# Shaping a nanobody against a DUF3173 family protein

The target, a DUF3173 family protein from Streptococcaceae: MIILVDKNDLMQLTGYSKTQSQNLIRRAKEKLVLEGLDWYKNKAIGRVPILAVEEILGYPIRNDTIEDVEKVG

The starting nanobody: EVQLVESGGGLVQPGGSLRLSCAASGRLSYVYLGGWYRQAPGKGRELVAGISLFLGRTGYADSVKGRFTISRDNAKNTLYLQMNSLRPEDTAVYYCAFEAFSPQNGGITFYDYWGQGTLVTVSS

Modelled complex:
Amino acid sequence: MIILVDKNDLMQLTGYSKTQSQNLIRRAKEKLVLEGLDWYKNKAIGRVPILAVEEILGYPIRNDTIEDVEKVG
Amino acid sequence: EVQLVESGGGLVQPGGSLRLSCAASGRLSYVYLGGWYRQAPGKGRELVAGISLFLGRTGYADSVKGRFTISRDNAKNTLYLQMNSLRPEDTAVYYCAFEAFSPQNGGITFYDYWGQGTLVTVSS
Repeated sequence: MIILVDKNDLMQLTGYSKTQSQNLIRRAKEKLVLEGLDWYKNKAIGRVPILAVEEILGYPIRNDTIEDVEKVG
Repeated sequence: EVQLVESGGGLVQPGGSLRLSCAASGRLSYVYLGGWYRQAPGKGRELVAGISLFLGRTGYADSVKGRFTISRDNAKNTLYLQMNSLRPEDTAVYYCAFEAFSPQNGGITFYDYWGQGTLVTVSS
């Protein structure tokens, strides 16, 4: 199951500021491109897999209902 | 302060091989990404190869696919670039880099660490 998050989702899940959450999205996209997922070069993409964010941070950020959620809104 | 030190550059003939190494002189915490970049005279710096440090996924520029291999040694905090079948157009200063973050005051700040560069010259 793939859960996608945008900056607003990250603000709610992490408590980070808008700017910090935007930077986290940008860094996740850069990581995914470096790993061979060229789709994320597209600047219009505003959502990334939550696992890519967790791989940057080194810890989970998902809420307690993760097994019931197939997308994040 | 953390310093990245590249080694392994030099003069090599076309078709030859070189292995670049990048070692951190201090402790790097919260590092999630490593990469090699190069800059030829009069050109911008370009990504050559990258590796994610948790899953080991790799990516390469089209110009080096099949010839270059990025790898790392987690125990030594060292990044490598194996360069085979070298061509004159591979001549450049090669830089290693790491991306990391620091949690602070309920927030997060991102850092990029760069080496000083090592010259690779491919010429007869």

The site is mostly helical. It includes the target's stretch from Q20 to E35, the preceding G15–S17 loop and a patch from E55 to Y59. Numbering is sequential along each chain, not by an antibody scheme.

Each trial swaps nanobody residues in the parent, the best design so far. All structures and outcomes are computed predictions, and real binding may differ.

## 1. Y32M/F110Q

Y32M/F110Q is expected to hurt. It removes aromatic rings from the binding loops CDR1 and CDR3, but neither design is placed reliably on the target, so contacts cannot explain the result.

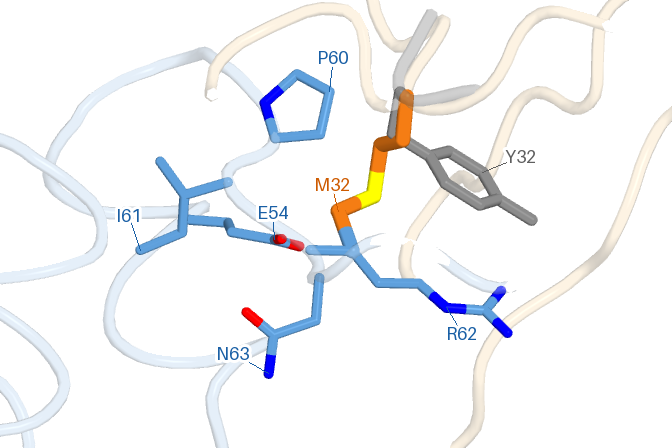
Y32M near target E54 and P60–N63, with the parent laid onto the variant's pose (old side chain gray, new orange, target blue). Dashes in these pictures mark polar contacts in a single prediction; a bond that most other predictions lack is treated as absent in the text.

## 2. G50M/R57K/F110D

G50M/R57K/F110D is predicted to destabilize the complex. CDR2 gains bulk at position 50 and CDR3 trades a ring for an acid, but the docking remains too uncertain to interpret.

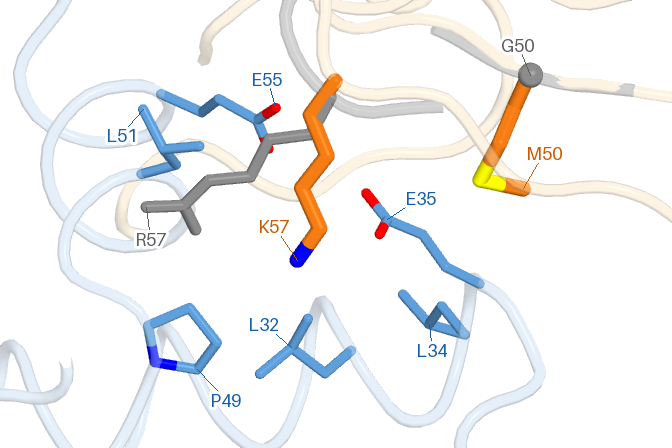
R57K and G50M near target L34, E35 and E55, with the parent laid onto the variant's pose.

## 3. F101V/G107D

F101V/G107D is expected to help greatly, and this variant becomes the parent. The nanobody now has a well-defined pose. Its V101 rests against target I56, while D107 meets target Y16, S17 and Q20 and hydrogen-bonds to both the side chain and backbone of S17.

Aspartate offers hydrogen-bond acceptors that glycine lacks, and compact valine may fit the hydrophobic patch better than phenylalanine. The swaps arrive together, so neither earns sole credit.

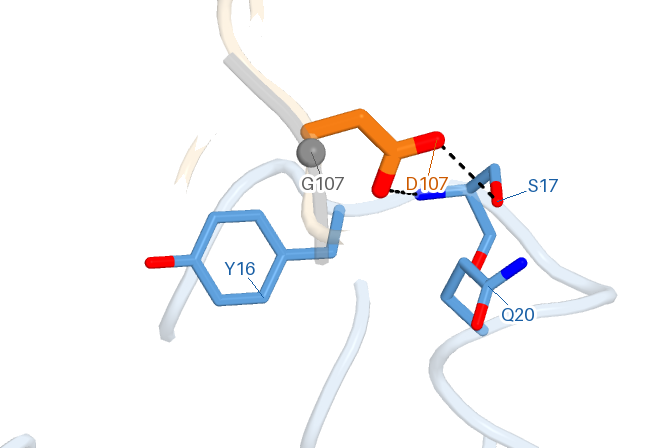
G107D beside target Y16, S17 and Q20.

## 4. R57N/D107N/D112P

R57N/D107N/D112P is predicted to destabilize the complex severely, leaving no reliable pose. In the parent, R57 forms salt bridges with target E35 and E55, D112 pairs with target R27, and D107 holds target S17. Neutralizing them all probably weakens these links, and proline may also distort CDR3.

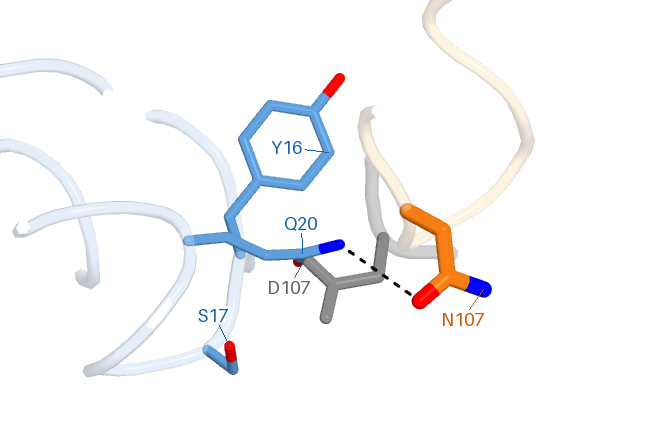
D107N beside target Y16, S17 and Q20.

## 5. Y32H/F54N

The pair Y32H/F54N is expected to hurt badly. The parent's Y32 hydrogen-bonds to target R27 and leans on target I56, while its F54 lies against target E55. Smaller polar side chains may not reach as far, though the variant's placement is too uncertain to tell.

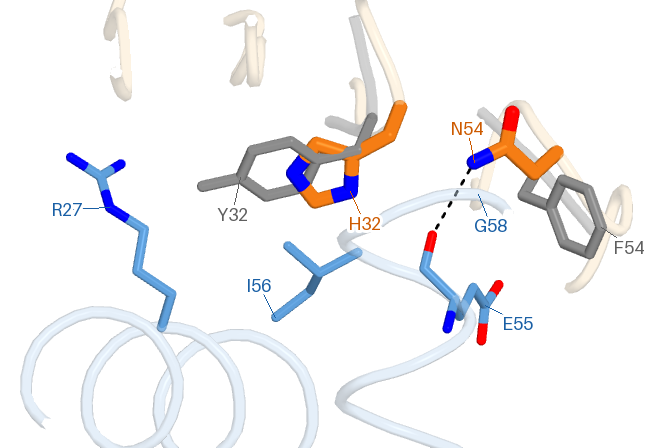
Y32H and F54N with target R27, E55 and I56.

## 6. G59L/I108V/F110L

With G59L/I108V/F110L, the prediction is a large destabilization and no clear pose. The parent's I108 touches target Y16 and Q20, and its F110 covers target N23, L24 and R27. Trimming both may loosen the fit, while leucine could crowd the spot where G59 grazes target L34.

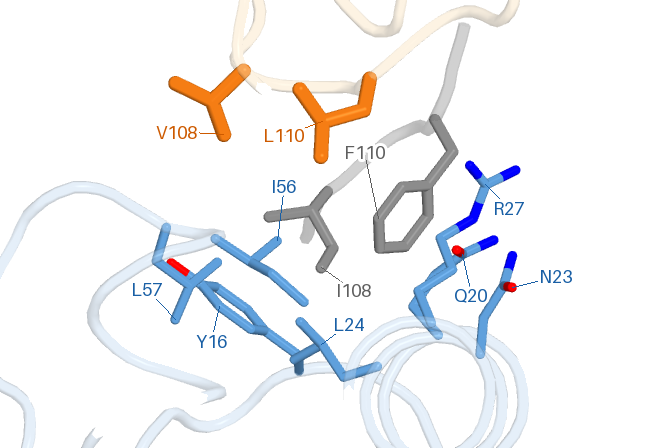
I108V and F110L laid onto the parent's pose, near target Y16, Q20, L24 and R27.

## 7. F54V/I108H

F54V/I108H is expected to hurt considerably, and the docking becomes uncertain. Valine replaces the ring lying against target E55, and histidine puts a polar ring where isoleucine meets target Y16 and Q20. Either could disturb the packing.

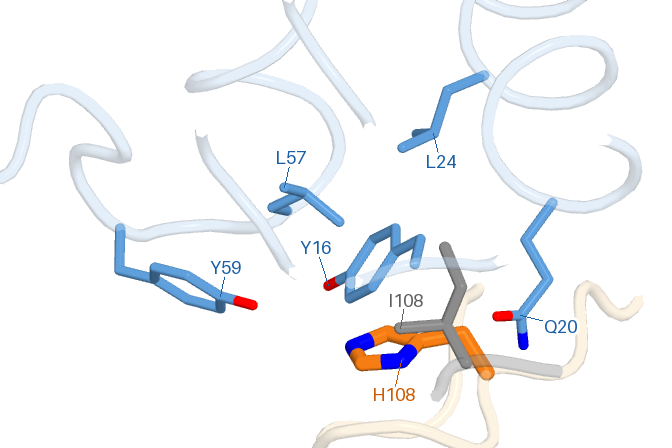
I108H among target Y16, Q20, L24 and L57.

## 8. G50N/D107A/F110Y

G50N/D107A/F110Y is predicted to be strongly destabilizing, with no dependable pose. Alanine cannot make D107's side-chain hydrogen bonds to target S17, a plausible cause. The added bulk near target L34 and the new hydroxyl on the nanobody's ring at 110 may also contribute.

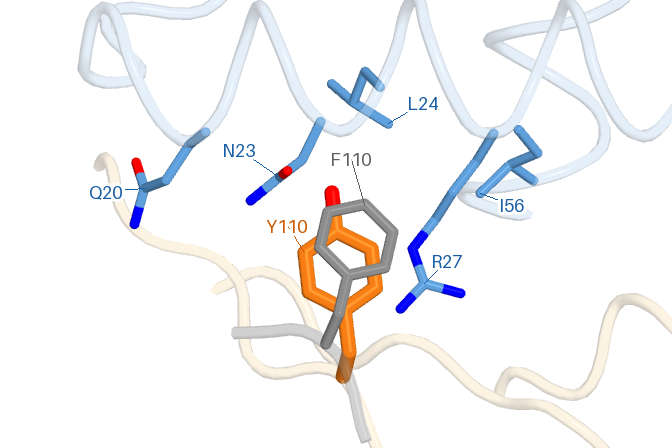
F110Y near target N23, L24 and R27.

## 9. Y32V/G106M/F110Q

Together, Y32V/G106M/F110Q are expected to hurt a great deal. Both nanobody rings that meet target R27 disappear, and methionine replaces a glycine that skims target G15 and Y16. Lost packing or a less flexible CDR3 could explain why the pose no longer holds.

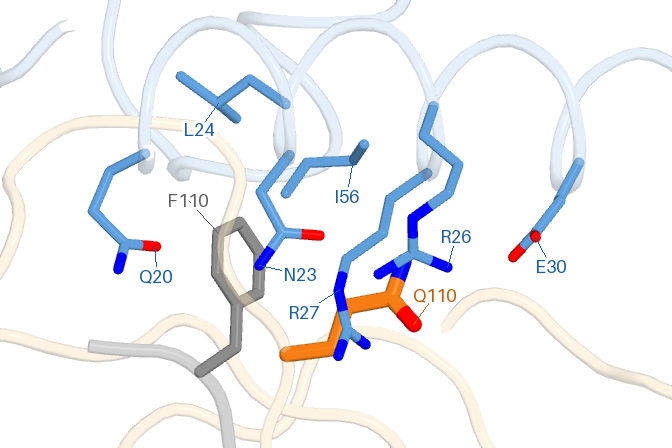
F110Q laid onto the parent's pose, near target N23, L24 and R27.

## 10. L28P/F54A/R57K

L28P/F54A/R57K is predicted to stabilize the complex, and all three swaps carry forward. Nanobody A54 still touches target E55, so that contact needs no ring. K57 stays against target E35, giving up arginine's salt bridges but also its closeness to the positive target K31.

Nanobody position 28 makes no lasting contact before or after, yet nearby Y30 gains packing against target L57 and G58. Reduced repulsion or a proline-shaped CDR1 may outweigh the lost salt bridges.

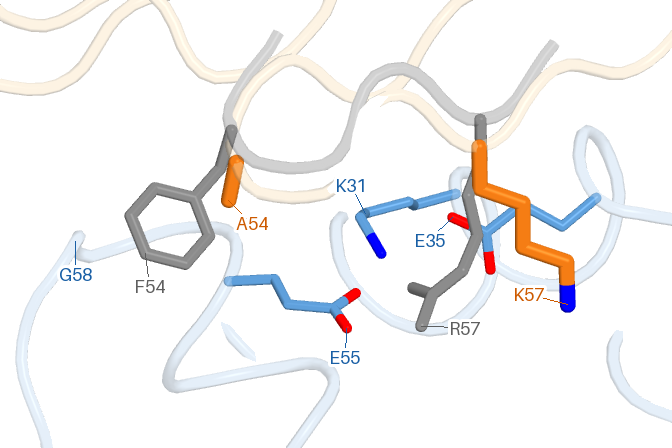
R57K and F54A with target K31, E35 and E55.

## 11. A54S/T109S

A54S/T109S is expected to make little difference, so the parent stays. Nanobody S54 only brushes target E55, and position 109 has no consistent contact either way. Its Y30 also loses the packing against target L57 and G58, suggesting that those contacts are dispensable.

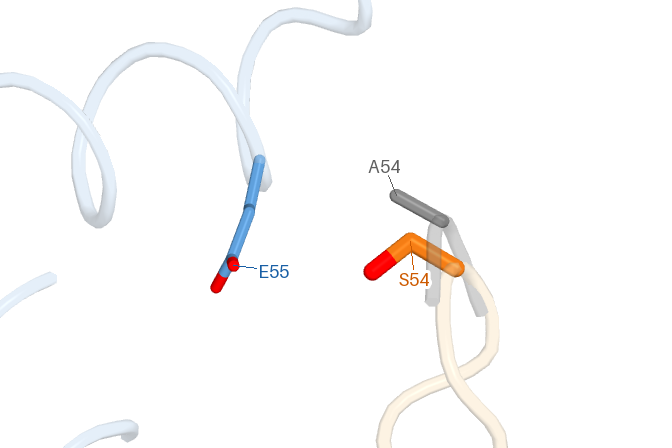
A54S beside target E55.

## 12. Y30N/S52T/E99D

Y30N/S52T/E99D is predicted to destabilize the complex. Nanobody N30 loses tyrosine's packing and its hydrogen bond to the target's E55 backbone. T52 trades a hydrogen bond to target E35 for packing against K31 and E35, and nanobody L47 and L55 lose contacts too.

The parent's E99 forms a salt bridge with target R27, which D99 scarcely reaches. Aspartate keeps the charge but is one carbon shorter, so length may matter here.

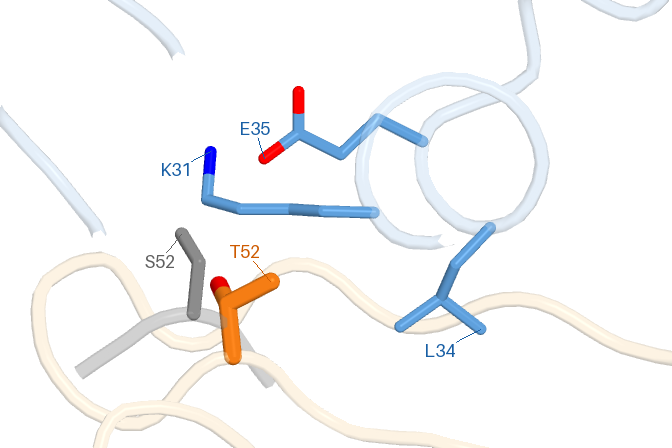
S52T near target K31, L34 and E35.

## 13. Y30R/G50L/D112N

Y30R/G50L/D112N is expected to hurt sharply, leaving the pose unresolved. N112 lacks the charge for a salt bridge with target R27. Leucine may also crowd target L34, and arginine brings a charge to where tyrosine lies against target L57 and G58.

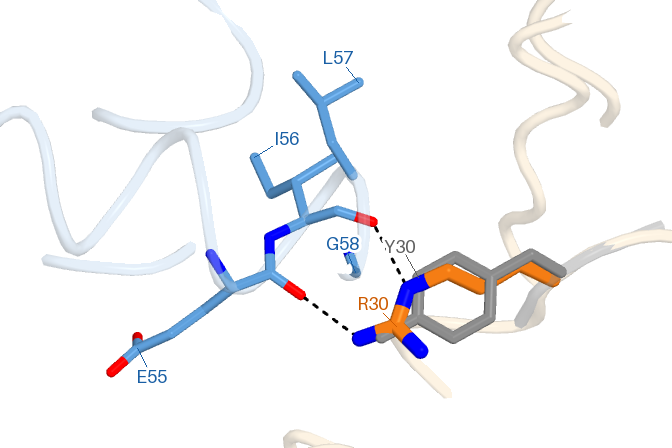
Y30R near target E55–G58.

## 14. L33I/D112V

For L33I/D112V, the prediction is a less stable complex. Nanobody I33 keeps the contact with target L34 and adds target K31, although nanobody L47 slips off L34. V112 only grazes target R27, making the lost salt bridge the likelier cost.

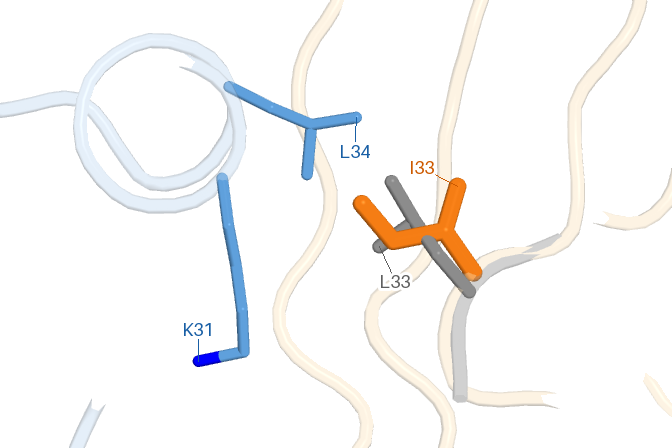
L33I beside target K31 and L34.

## 15. Y32S/K57Y/D107V

Y32S/K57Y/D107V is predicted to destabilize the complex greatly, and no trustworthy pose remains. Serine is probably too short to span target R27 and I56, valine's side chain cannot hydrogen-bond to target S17, and tyrosine removes a positive charge beside target E35.

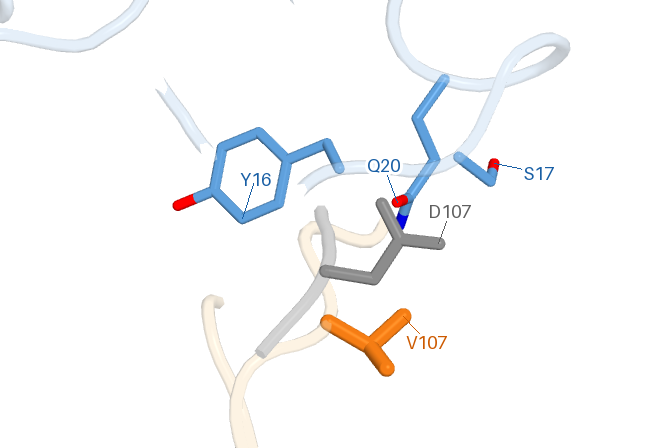
D107V beside target Y16, S17 and Q20.

## 16. Y30N/S52T/Q104D

Y30N/S52T/Q104D is expected to help, giving a new parent. As in trial 12, nanobody positions 30, 47 and 55 lose contacts, and T52 gives up the hydrogen bond to target E35 while meeting target K31. Position 104 has no lasting contact before or after, so contacts do not readily explain the gain.

The two trials differ only at nanobody positions 99 and 104. Keeping E99, adding D104, or both must therefore separate their outcomes.

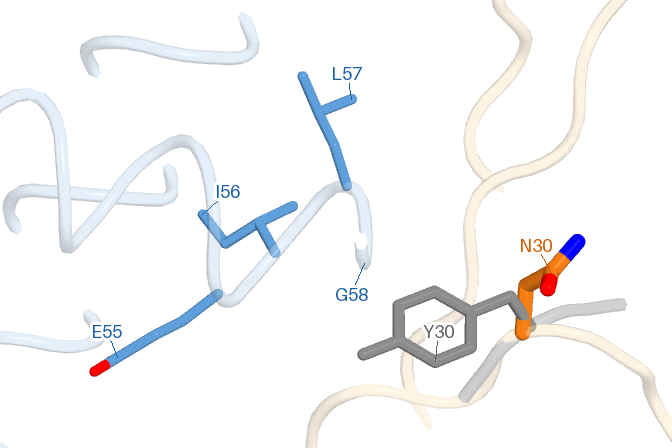
Y30N near target E55–G58.

## 17. Y32I/L33N/V101R

Y32I/L33N/V101R is expected to hurt severely, with the placement again uncertain. Isoleucine cannot supply Y32's hydrogen bond to target R27. Asparagine brings polarity to target L34, and arginine brings bulk and charge to target I56 and L57, probably poor matches for these hydrophobic surfaces.

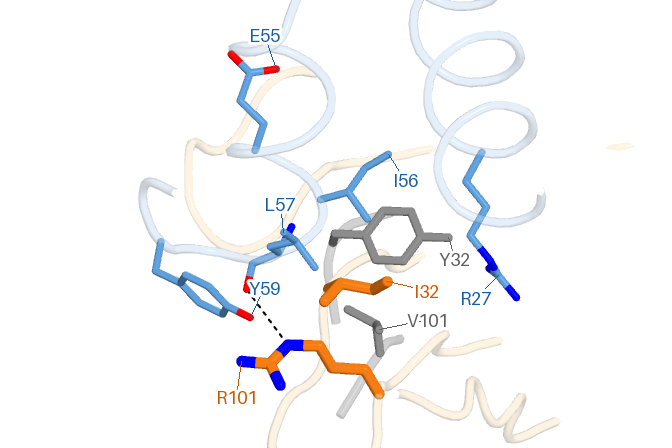
Y32I and V101R with target R27, I56 and L57.

## What this target wants

The best design comes from trial 16: EVQLVESGGGLVQPGGSLRLSCAASGRPSNVYLGGWYRQAPGKGRELVAGITLALGKTGYADSVKGRFTISRDNAKNTLYLQMNSLRPEDTAVYYCAFEAVSPDNGDITFYDYWGQGTLVTVSS

It carries L28P/Y30N/S52T/F54A/R57K/F101V/Q104D/G107D and is predicted to form a far more stable complex than the starting nanobody, with a confidently modelled interface.

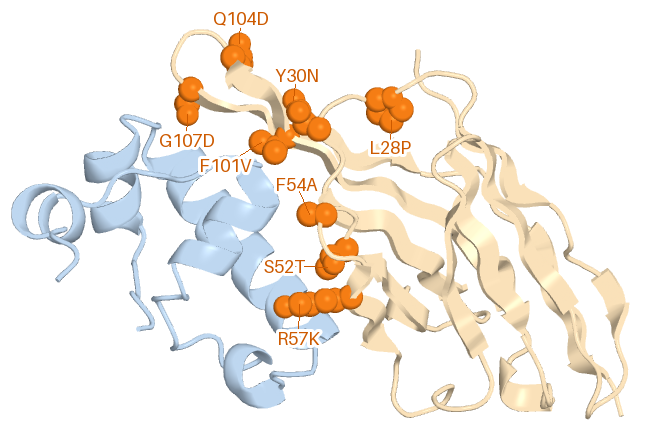
The final complex, with the target pale blue, the nanobody pale orange and side chains changed from the start as orange spheres.

The predictions favor an interface led by CDR3. Aspartate at nanobody position 107 hydrogen-bonds to target S17. Compact hydrophobic residues, V101 and I108, cover target I56, L57, L24 and Y16 between them. Target R27 is surrounded by the nanobody's acids E99 and D112 and its aromatic rings Y32 and F110. Further along that helix, nanobody L33, T52 and K57 meet target L34, K31 and E35, respectively.

Nanobody positions 30 and 54 can do without their rings. The predictions disfavor designs that shorten or neutralize the interface acids, replace Y32 or F110, enlarge G50, or put polar groups against the hydrophobic patches. Because every trial combines swaps, each of these preferences remains an inference.